# Side-chain swaps in a nanobody against a polysaccharide biosynthesis domain-containing protein

The starting design was a 112-residue nanobody lying across the helices and an adjoining loop of a eukaryotic polysaccharide biosynthesis domain-containing protein. All structures and outcomes here are a model's predictions, plausible but untested by experiment.

Target: MAMRLPSADELEQLEDIEKQWAVKAMHHAETYFKLISAIDPRQLRLTNIDDEILKDFEETFPEIDVVHLDEEQFKSPAGKEKWRNFVNKYEKRVNEFNFGSLIRIDCREDYTEQNTMFGVRMQFYAIEIARNKKGLNDSLRQKK

Starting nanobody: EVQLVESGGGLVQAGGSLRLSCVASGITLSNYLMAWYRQPPGNERDWVATIQGSSTVYADSVKGRFTVSRDNAKNTLYLQMNSLEPEDTATYYCWDFAWDIWGQGTLVTVSS

Folding the sequences together gives this model.
């Protein structure tokens, strides 16, 4: 089937599905945000293979600015294909690799509706491991 | 390569039942949010049902008649359609939300 522009009704239905995805991922995001606000994010391990994930991410996506994400690099057809290939490598190596997750667009801000993107757990891990190890989440701790 | 392939469509009399299948290759379906859509002849594509984990949601027009399920061992999504009506005539598609992957569709025709 060839891709088509969605109708107005299809756009409304897609928005409802995104809300369903967000609700199921929201508890994970709330727990994570409390954690990086309470402890030193640089010391946080998200998986047992964080170093490998970070190396793979930096080699695969040198163009991605983890400070402020460009949604086109995630949601475009080309971005989705590249990310799907990355994510699938971890199917048997990372528990919950494809669970629904919420990803902050700008690492300097909270999970607000405007600052939140839908993704899968491996995308979340790649981005947040990079953010934590580069000190980009340190300022969230200082906001208490 | 990632594919979703629907099957199980055909001609059925009103009041009858069909089970549609969507077999995935190149992607493991478990835990992804998956949906069924349908496109009636000459009309826009309509949402039918969504499944994520054990959670399911249905369009009002199919509640109580259609059931979506997933068999992770076979990497297959199902749509059980009961009490079919002529208005259910459509091409049925399965869809993956995360990667925006559509199947090719399977035609269901319900005769009165």
């Amino acid at each position: 089937m060839a891709m088509r522009l969605p109708s107005a009704d299809e756009l409304e239905q897609l928005e409802d599905i995104e809300k369903q995805w967000a609700v199921k991922a929201m508890h994970h995001a709330e727990t994570y945000f409390k954690l990086i606000s309470a402890i030193d994010p640089r010391q946080l391990r998200l998986t047992n293979i964080d170093d490998e994930i970070l190396k793979d991410f930096e080699e695969t996506f040198p163009e991605i600015d983890v400070v402020h994400l460009d949604e086109e690099q995630f949601k475009s057809p080309a971005g989705k294909e590249k990310w799907r290939n990355f994510v699938n490598k971890y199917e048997k190596r990372v528990n919950e690799f494809n669970f629904g997750s919420l990803i902050r667009i700008d690492c300097r801000e909270d999970y607000t509706e405007q600052n939140t993107m839908f993704g899968v757990r491996m995308q979340f891990y790649a981005i947040e491991i990079a953010r934590n190890k580069k000190g980009l989440n340190d300022s969230l701790r200082q906001k208490k | 390569e990632v594919q979703l392939v629907e099957s199980g469509g055909g001609l059925v009399q009103a009041g009858g039942s069909l089970r549609l299948s969507c077999v995935a290759s190149g992607i493991t379906l478990s835990n992804y949010l998956m949906a069924w859509y349908r496109q009636p002849p000459g009309n826009e594509r309509d949402w039918v049902a969504t499944i994520q984990g054990s959670s399911t949601v249905y369009a009002d027009s199919v509640k109580g008649r259609f059931t979506v399920s997933r068999d992770n061992a076979k990497n297959t999504l199902y749509l059980q359609m009961n009490s079919l009506e002529p208005e259910d005539t459509a091409t049925y598609y399965c869809w993956d939300f995360a990667w925006d992957i559509w199947g090719q569709g399977t035609l269901v025709t319900v005769s009165s």

Numbering runs sequentially along each chain, not by an antibody scheme. In the nanobody's third binding loop, CDR3, W99 nestled among target K80, W83, R84, V87, V120 and Q123. Binder L33, Y37, W95 and F97 gathered around target I17, with L33 and F97 also reaching target W21. CDR1 hydrogen-bonded to target N88, E91 and N98, while CDR2 met target K24.

Each mutant was built from and compared with the best design so far, called the reference.

## 1. N31→S + W95→V + D100→Q

Binder N31 hydrogen-bonded to target N98 and lay against target F99. W95 covered target L14 and I17, and D100 grazed target K80.

The mutant was far inferior by the score, and the model could not place it reliably. Shortening N31 and W95 may have cost both a polar contact and hydrophobic cover.

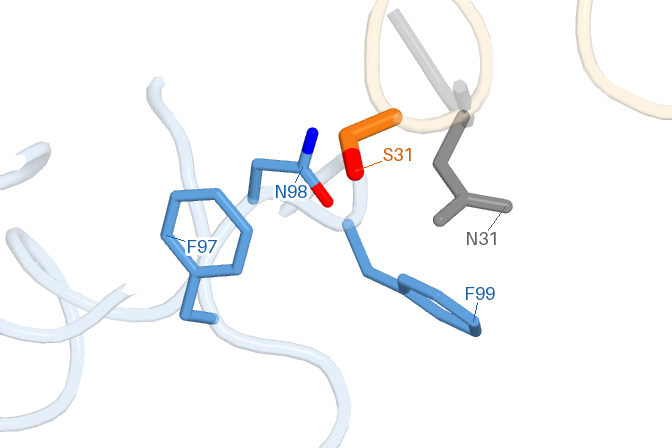
N31→S overlaid on the reference pose, with the old side chain gray, the new one orange, and target F97, N98 and F99 blue. In every panel, a dashed line is a polar contact in that particular model; only those that persist from model to model count as bonds in the text.

## 2. G53→D + S55→D + V57→I

In CDR2, G53 had no stable contact, S55 hydrogen-bonded to target K24, and V57 brushed target Q20.

These swaps were expected to enhance affinity, and the mutant became the reference. D55 formed a salt bridge with target K24, D53 lightly touched that lysine, and I57 rested on target Q20. Charge pairing and isoleucine's extra carbon could both have helped.

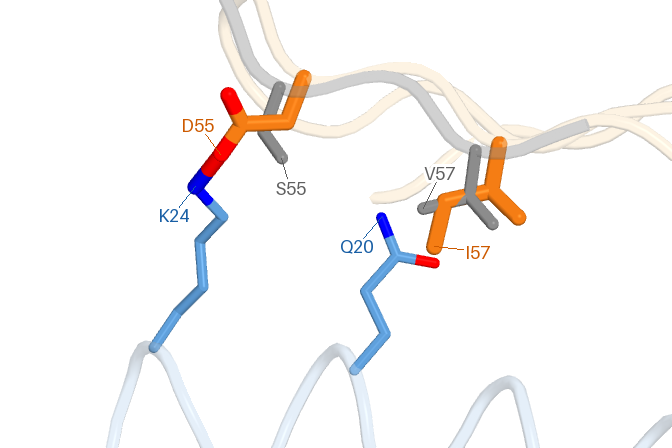
S55→D and V57→I beside target Q20 and K24.

## 3. G26→S + I27→Q + Q52→W

The backbone of G26 hydrogen-bonded to target N88, I27 skimmed target R84, and Q52 leaned on target K24.

By the model, binding became much less likely, and no dependable pose emerged. Tryptophan may have crowded the target helix, or the other swaps may have reshaped CDR1.

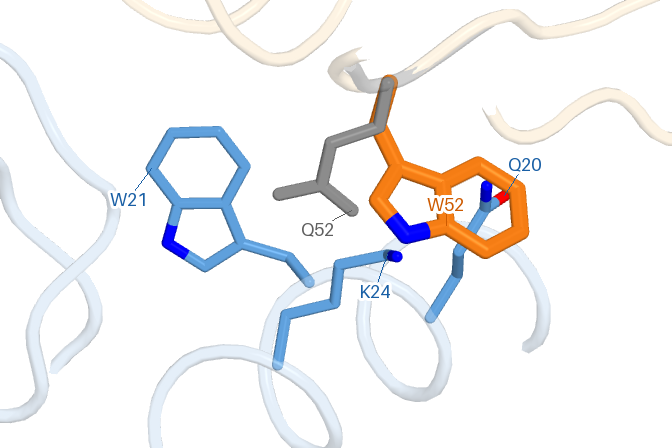
Q52→W overlaid on the reference pose, near target Q20, W21 and K24.

## 4. N31→K + T50→S + D55→S

N31 engaged target N98 and F99, T50 just reached target I17 and Q20, and D55 paired with target K24.

Predicted affinity fell sharply, and the placement was uncertain. Serine at 55 had allowed a defined pose in the starting design, so suspicion fell more on the long, charged K31.

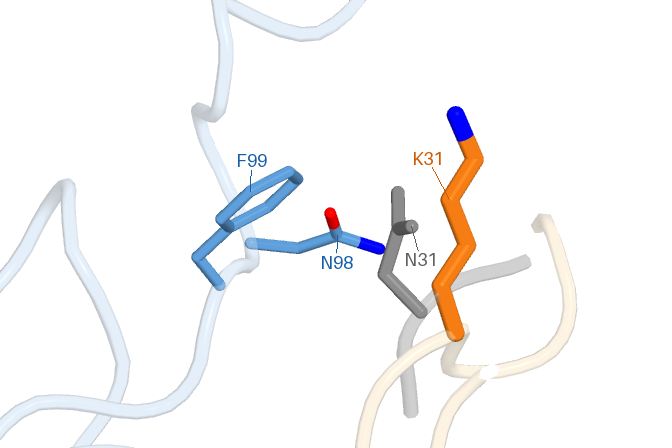
N31→K overlaid on the reference pose, near target N98 and F99.

## 5. G26→L + L33→T + I101→L

G26 bonded through its backbone to target N88, L33 lay across target I17, Q20 and W21, and I101 touched target R84.

This combination scored far below the reference and had no reliable pose. Threonine, shorter and more polar than leucine, probably covered the target's hydrophobic patch poorly, though it was not tested alone.

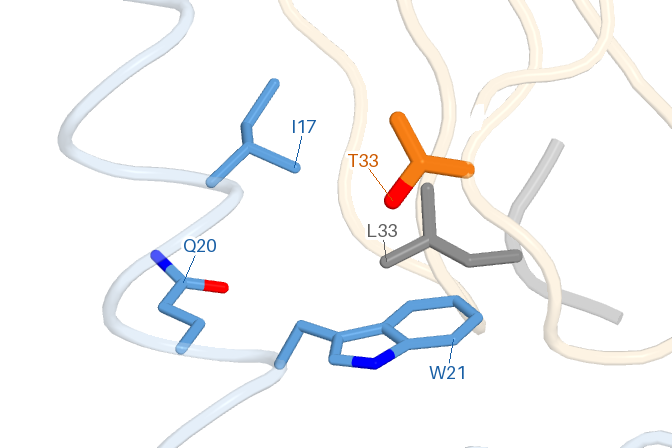
L33→T with target I17, Q20 and W21.

## 6. D55→R + W99→L

D55 held the salt bridge to target K24, and W99 filled the site around target W83, R84 and V87.

A large reduction in affinity was expected. The model found no convincing arrangement. Arginine would put positive charge near a lysine, and leucine presumably could not replace tryptophan's broad surface.

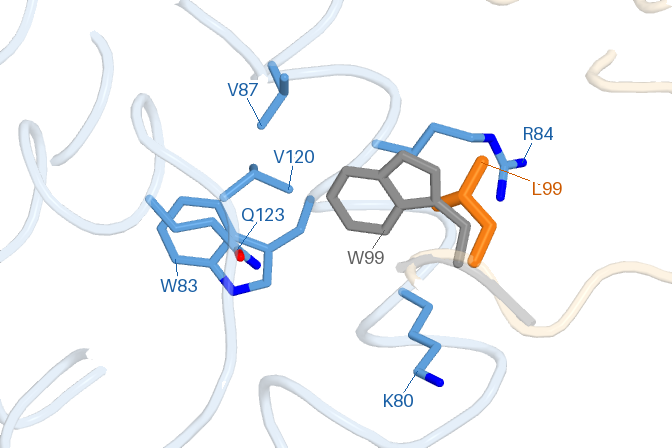
W99→L overlaid on the reference pose, among target K80, W83, R84, V87, V120 and Q123.

## 7. G26→T + W99→Q

G26 made its backbone bond to target N88, close to where W99 met target R84 and V87.

The model judged this mutant far less likely to bind. It adopted a different pose, with T26 lacking stable contact and Q99 only grazing target K24, N95, E96 and F99. This suggested that the tryptophan anchored the original orientation, although losing glycine could also have mattered.

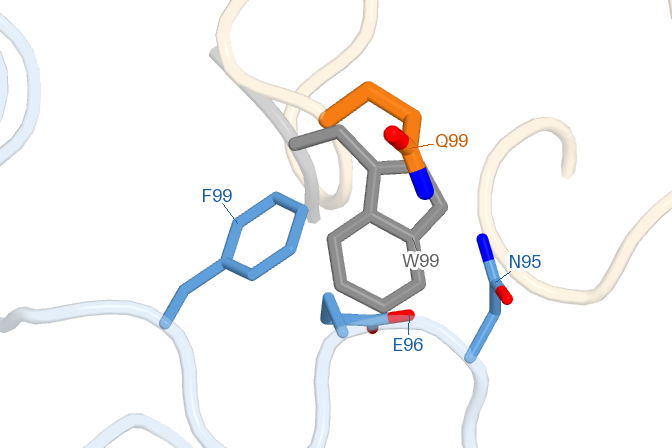
W99→Q near target N95, E96 and F99, with the reference overlaid on the mutant's pose.

## 8. N31→Q + D55→N + I57→N

N31 bonded to target N98, D55 paired with target K24, and I57 rested on target Q20.

By the score, the result was greatly inferior, and its contacts could not be assigned. Glutamine keeps the amide but adds a carbon, possibly overshooting target N98. The CDR2 swaps also removed a charge and a hydrophobic side chain.

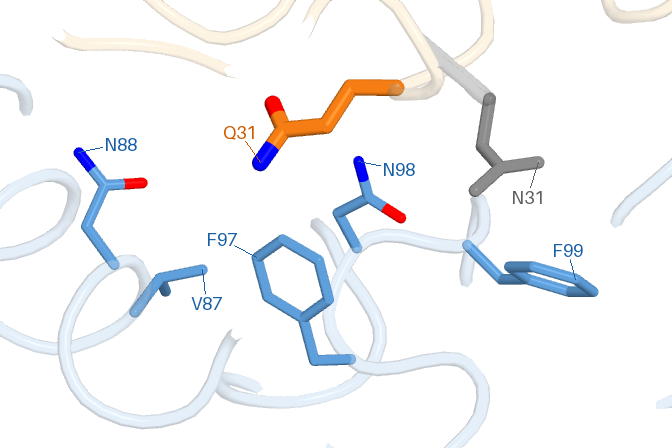
N31→Q overlaid on the reference pose, near target V87, N88, F97, N98 and F99.

## 9. S30→R + F97→Y

S30 hydrogen-bonded through its backbone to target N98. Binder F97 lay on target I17, E18 and W21.

The pair was superior by the score and was carried forward. R30 kept the backbone bond, while Y97 hydrogen-bonded to target E18 and contacted target W21 and F118. Binder T28 gained packing against target F97, but the hydrogen bonds to target N88 and E91 disappeared, suggesting that they were dispensable. Either swap could have supplied the gain.

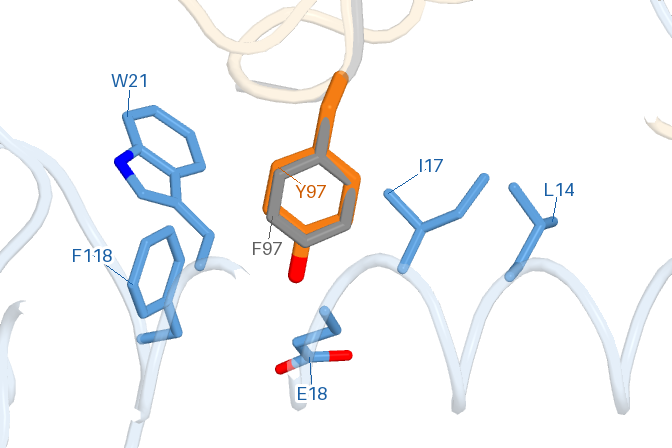
F97→Y among target L14, I17, E18, W21 and F118.

## 10. N31→Y + D55→N

N31 still met target N98 and F99, and D55 still paired with target K24.

Modelled binding was far less likely, with no trustworthy pose. A bulky ring may not have fitted where asparagine did, and neutral N55 could not form a salt bridge.

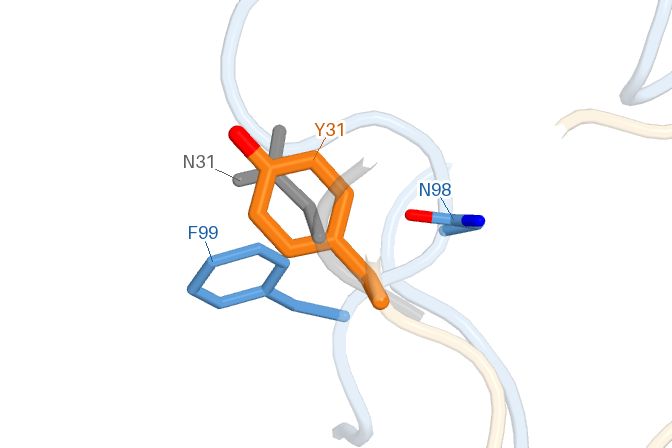
N31→Y beside target N98 and F99.

## 11. D55→M + I57→F + Y97→I

D55 engaged target K24, I57 touched target Q20, and Y97 contacted target E18, W21 and F118.

These swaps were expected to reduce affinity greatly. The pose shifted, putting M55 on target Q20 and F57 on target D16 and I17, while I97 had no lasting contact. The new packing apparently could not make up for the lost ring and salt bridge.

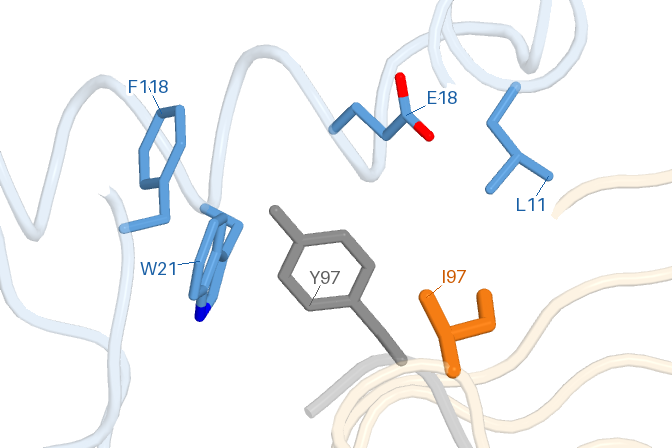
Y97→I with target L11, E18, W21 and F118.

## 12. Y32→K + Y97→L

Y32 leaned on target N98, while Y97 bonded to target E18 beside target W21 and F118.

The score placed this mutant far below the reference. In a shifted pose, K32 still touched target N98, but L97 reached only target E18. N31 lost its hydrogen bond, and L33 left target I17. Together with mutant 11, this suggested that binder position 97 needed an aromatic ring rather than hydrophobicity alone.

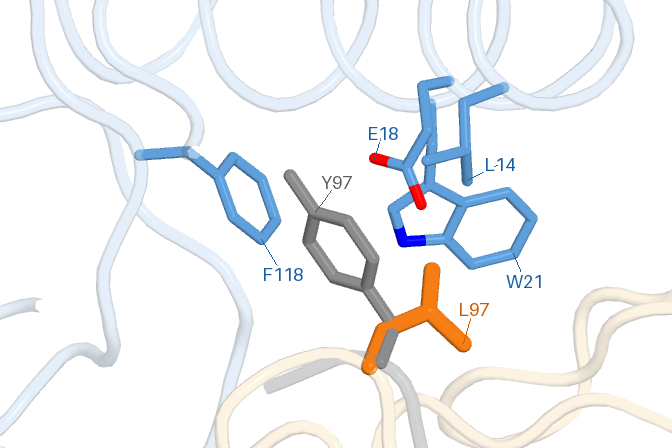
Y97→L with target L14, E18, W21 and F118.

## 13. Y32→W + Q52→A + I57→T

Y32, Q52 and I57 rested on target N98, W21 and Q20, respectively.

Expected affinity dropped steeply. W32 added contact with target V120 and T57 hydrogen-bonded to target Q20, but A52 merely brushed target K24. CDR1 regained its bonds to target N88 and E91 while losing the one from N31 to target N98. That loss, with reduced packing from position 52 and the framework, may have outweighed the gains.

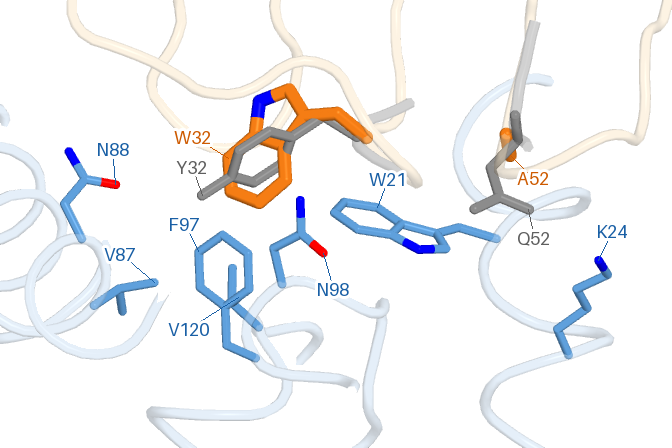
Y32→W and Q52→A with target residues including W21, K24, N98 and V120.

## 14. G26→R + N31→K

G26 now only grazed target N88, whereas N31 held target N98 and F99.

This mutant was much less likely to bind, by the model, and could not be positioned with confidence. Two long, positive side chains may have disturbed CDR1, which already carried R30.

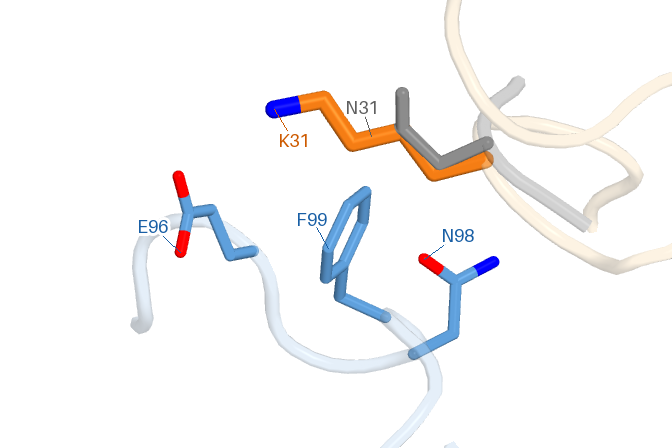
N31→K near target E96, N98 and F99.

## 15. I27→V + N31→I + T50→Q

I27 lightly touched target R84, N31 bonded to target N98, and T50 skimmed target I17.

The trio proved far inferior by the score, leaving the pose unresolved. Isoleucine's side chain cannot hydrogen-bond, and Q50 may have crowded the target helix.

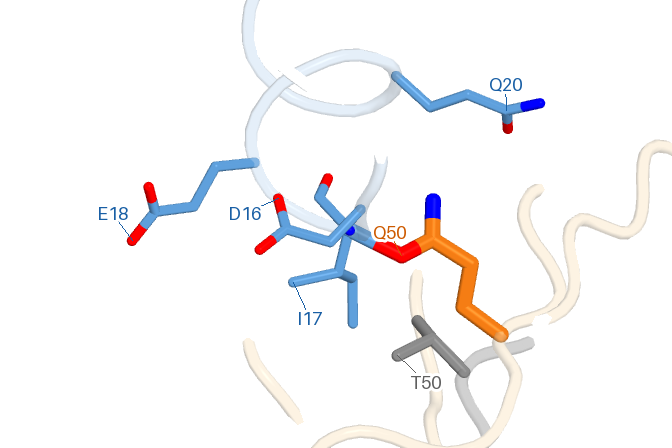
T50→Q beside target D16, I17, E18 and Q20.

## 16. M34→I + T56→I + Y97→F

Neither M34 nor T56 had a stable target contact. Y97 bonded to target E18 and touched target W21 and F118.

Binding became more likely, by the model, making this the reference. The restored phenylalanine lay on target L14, I17, E18 and W21, so the hydroxyl's bond was evidently not essential. Framework E44 and D46 gained hydrogen bonds to target S7 and Q13. Neither new isoleucine made steady contact, so the contacts did not explain any part they played.

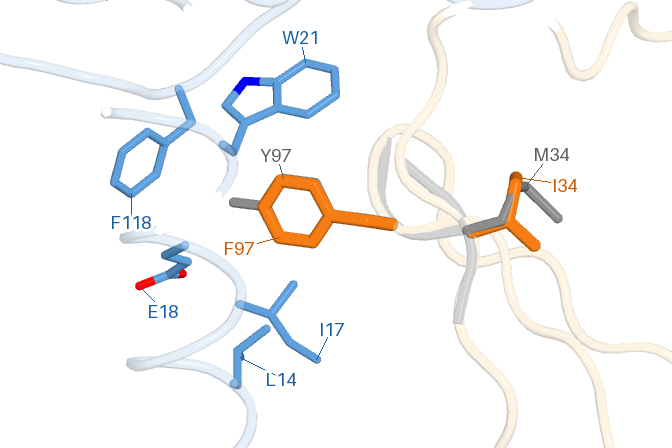
Y97→F and M34→I with target L14, I17, E18, W21 and F118.

## 17. Q52→Y + F97→W

Q52 lay against target W21 and K24, and binder F97 spanned target L14, I17, E18 and W21.

The pair was expected to reduce affinity. Y52 hydrogen-bonded to target W21 and the backbone of target G100. W97 bonded to target E18 and reached target F118, but left target L14 and I17. The framework lost its hydrogen bonds to target Q13, perhaps because the larger rings altered the fit along the helix.

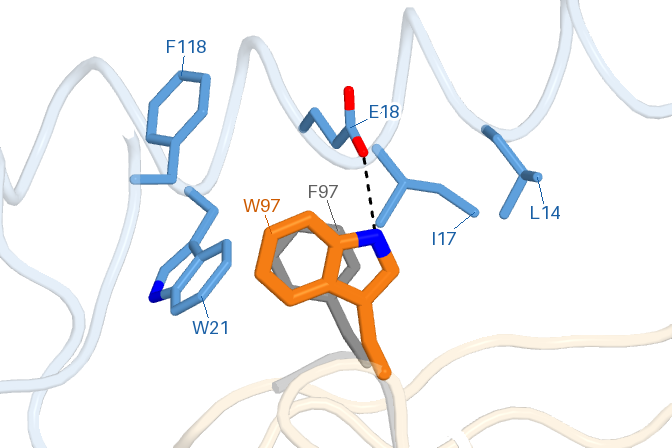
F97→W among target L14, I17, E18, W21 and F118.

## 18. D55→R + I56→P

D55 paired with target K24 and made a backbone hydrogen bond to target Q20. I56 had no regular partner on the target.

The mutant was inferior by the score. Neither new residue made stable contact, and T50 lost its hydrogen bond to target Q20. Charge reversal probably hurt, and proline may have distorted CDR2. The milder decline than in mutant 6, which shared D55→R, hinted that losing W99 had mattered there.

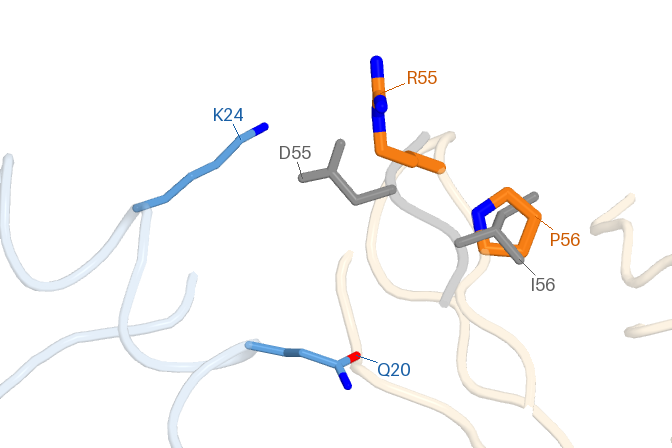
D55→R and I56→P near target Q20 and K24.

## What the target wants from a binder

Mutant 16 was the best design overall, far superior to the start by the score and with a confidently predicted interface. It carried S30→R + M34→I + G53→D + S55→D + T56→I + V57→I.

Final nanobody: EVQLVESGGGLVQAGGSLRLSCVASGITLRNYLIAWYRQPPGNERDWVATIQDSDIIYADSVKGRFTVSRDNAKNTLYLQMNSLEPEDTATYYCWDFAWDIWGQGTLVTVSS

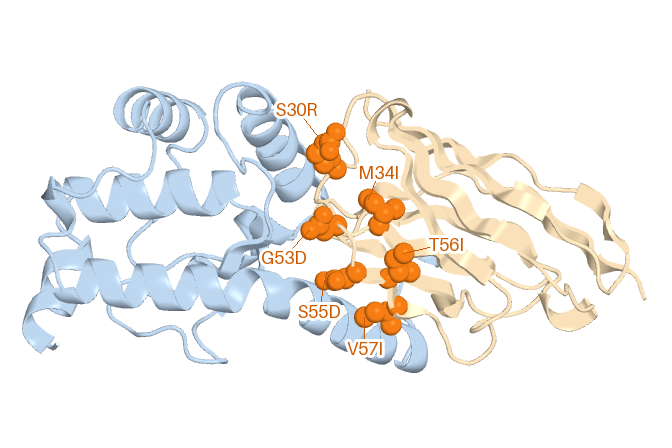
The final complex, with the target pale blue, the binder pale orange, and side chains that differ from the start as orange spheres.

Because swaps always came in groups, preferences at single positions remained inferences. The predictions favored two anchors: binder W99 in the site around target W83, R84, V87 and V120, and a hydrophobic cluster of binder L33, Y37, W95 and F97 over target I17 and W21. Phenylalanine or tyrosine suited binder position 97, whereas mutants with leucine, isoleucine or tryptophan there scored lower.

Around these anchors, the predictions favored binder N31 bonding to target N98, a negatively charged D55 facing target K24, a medium-sized Q52 beside target W21, and I57 against target Q20.

They argued against shrinking the anchors, removing the charge at binder 55, putting large rings at binder 52, or replacing binder G26 or N31. New hydrogen bonds did not improve the score when they came at the expense of the central packing and of N31's bond to the target loop.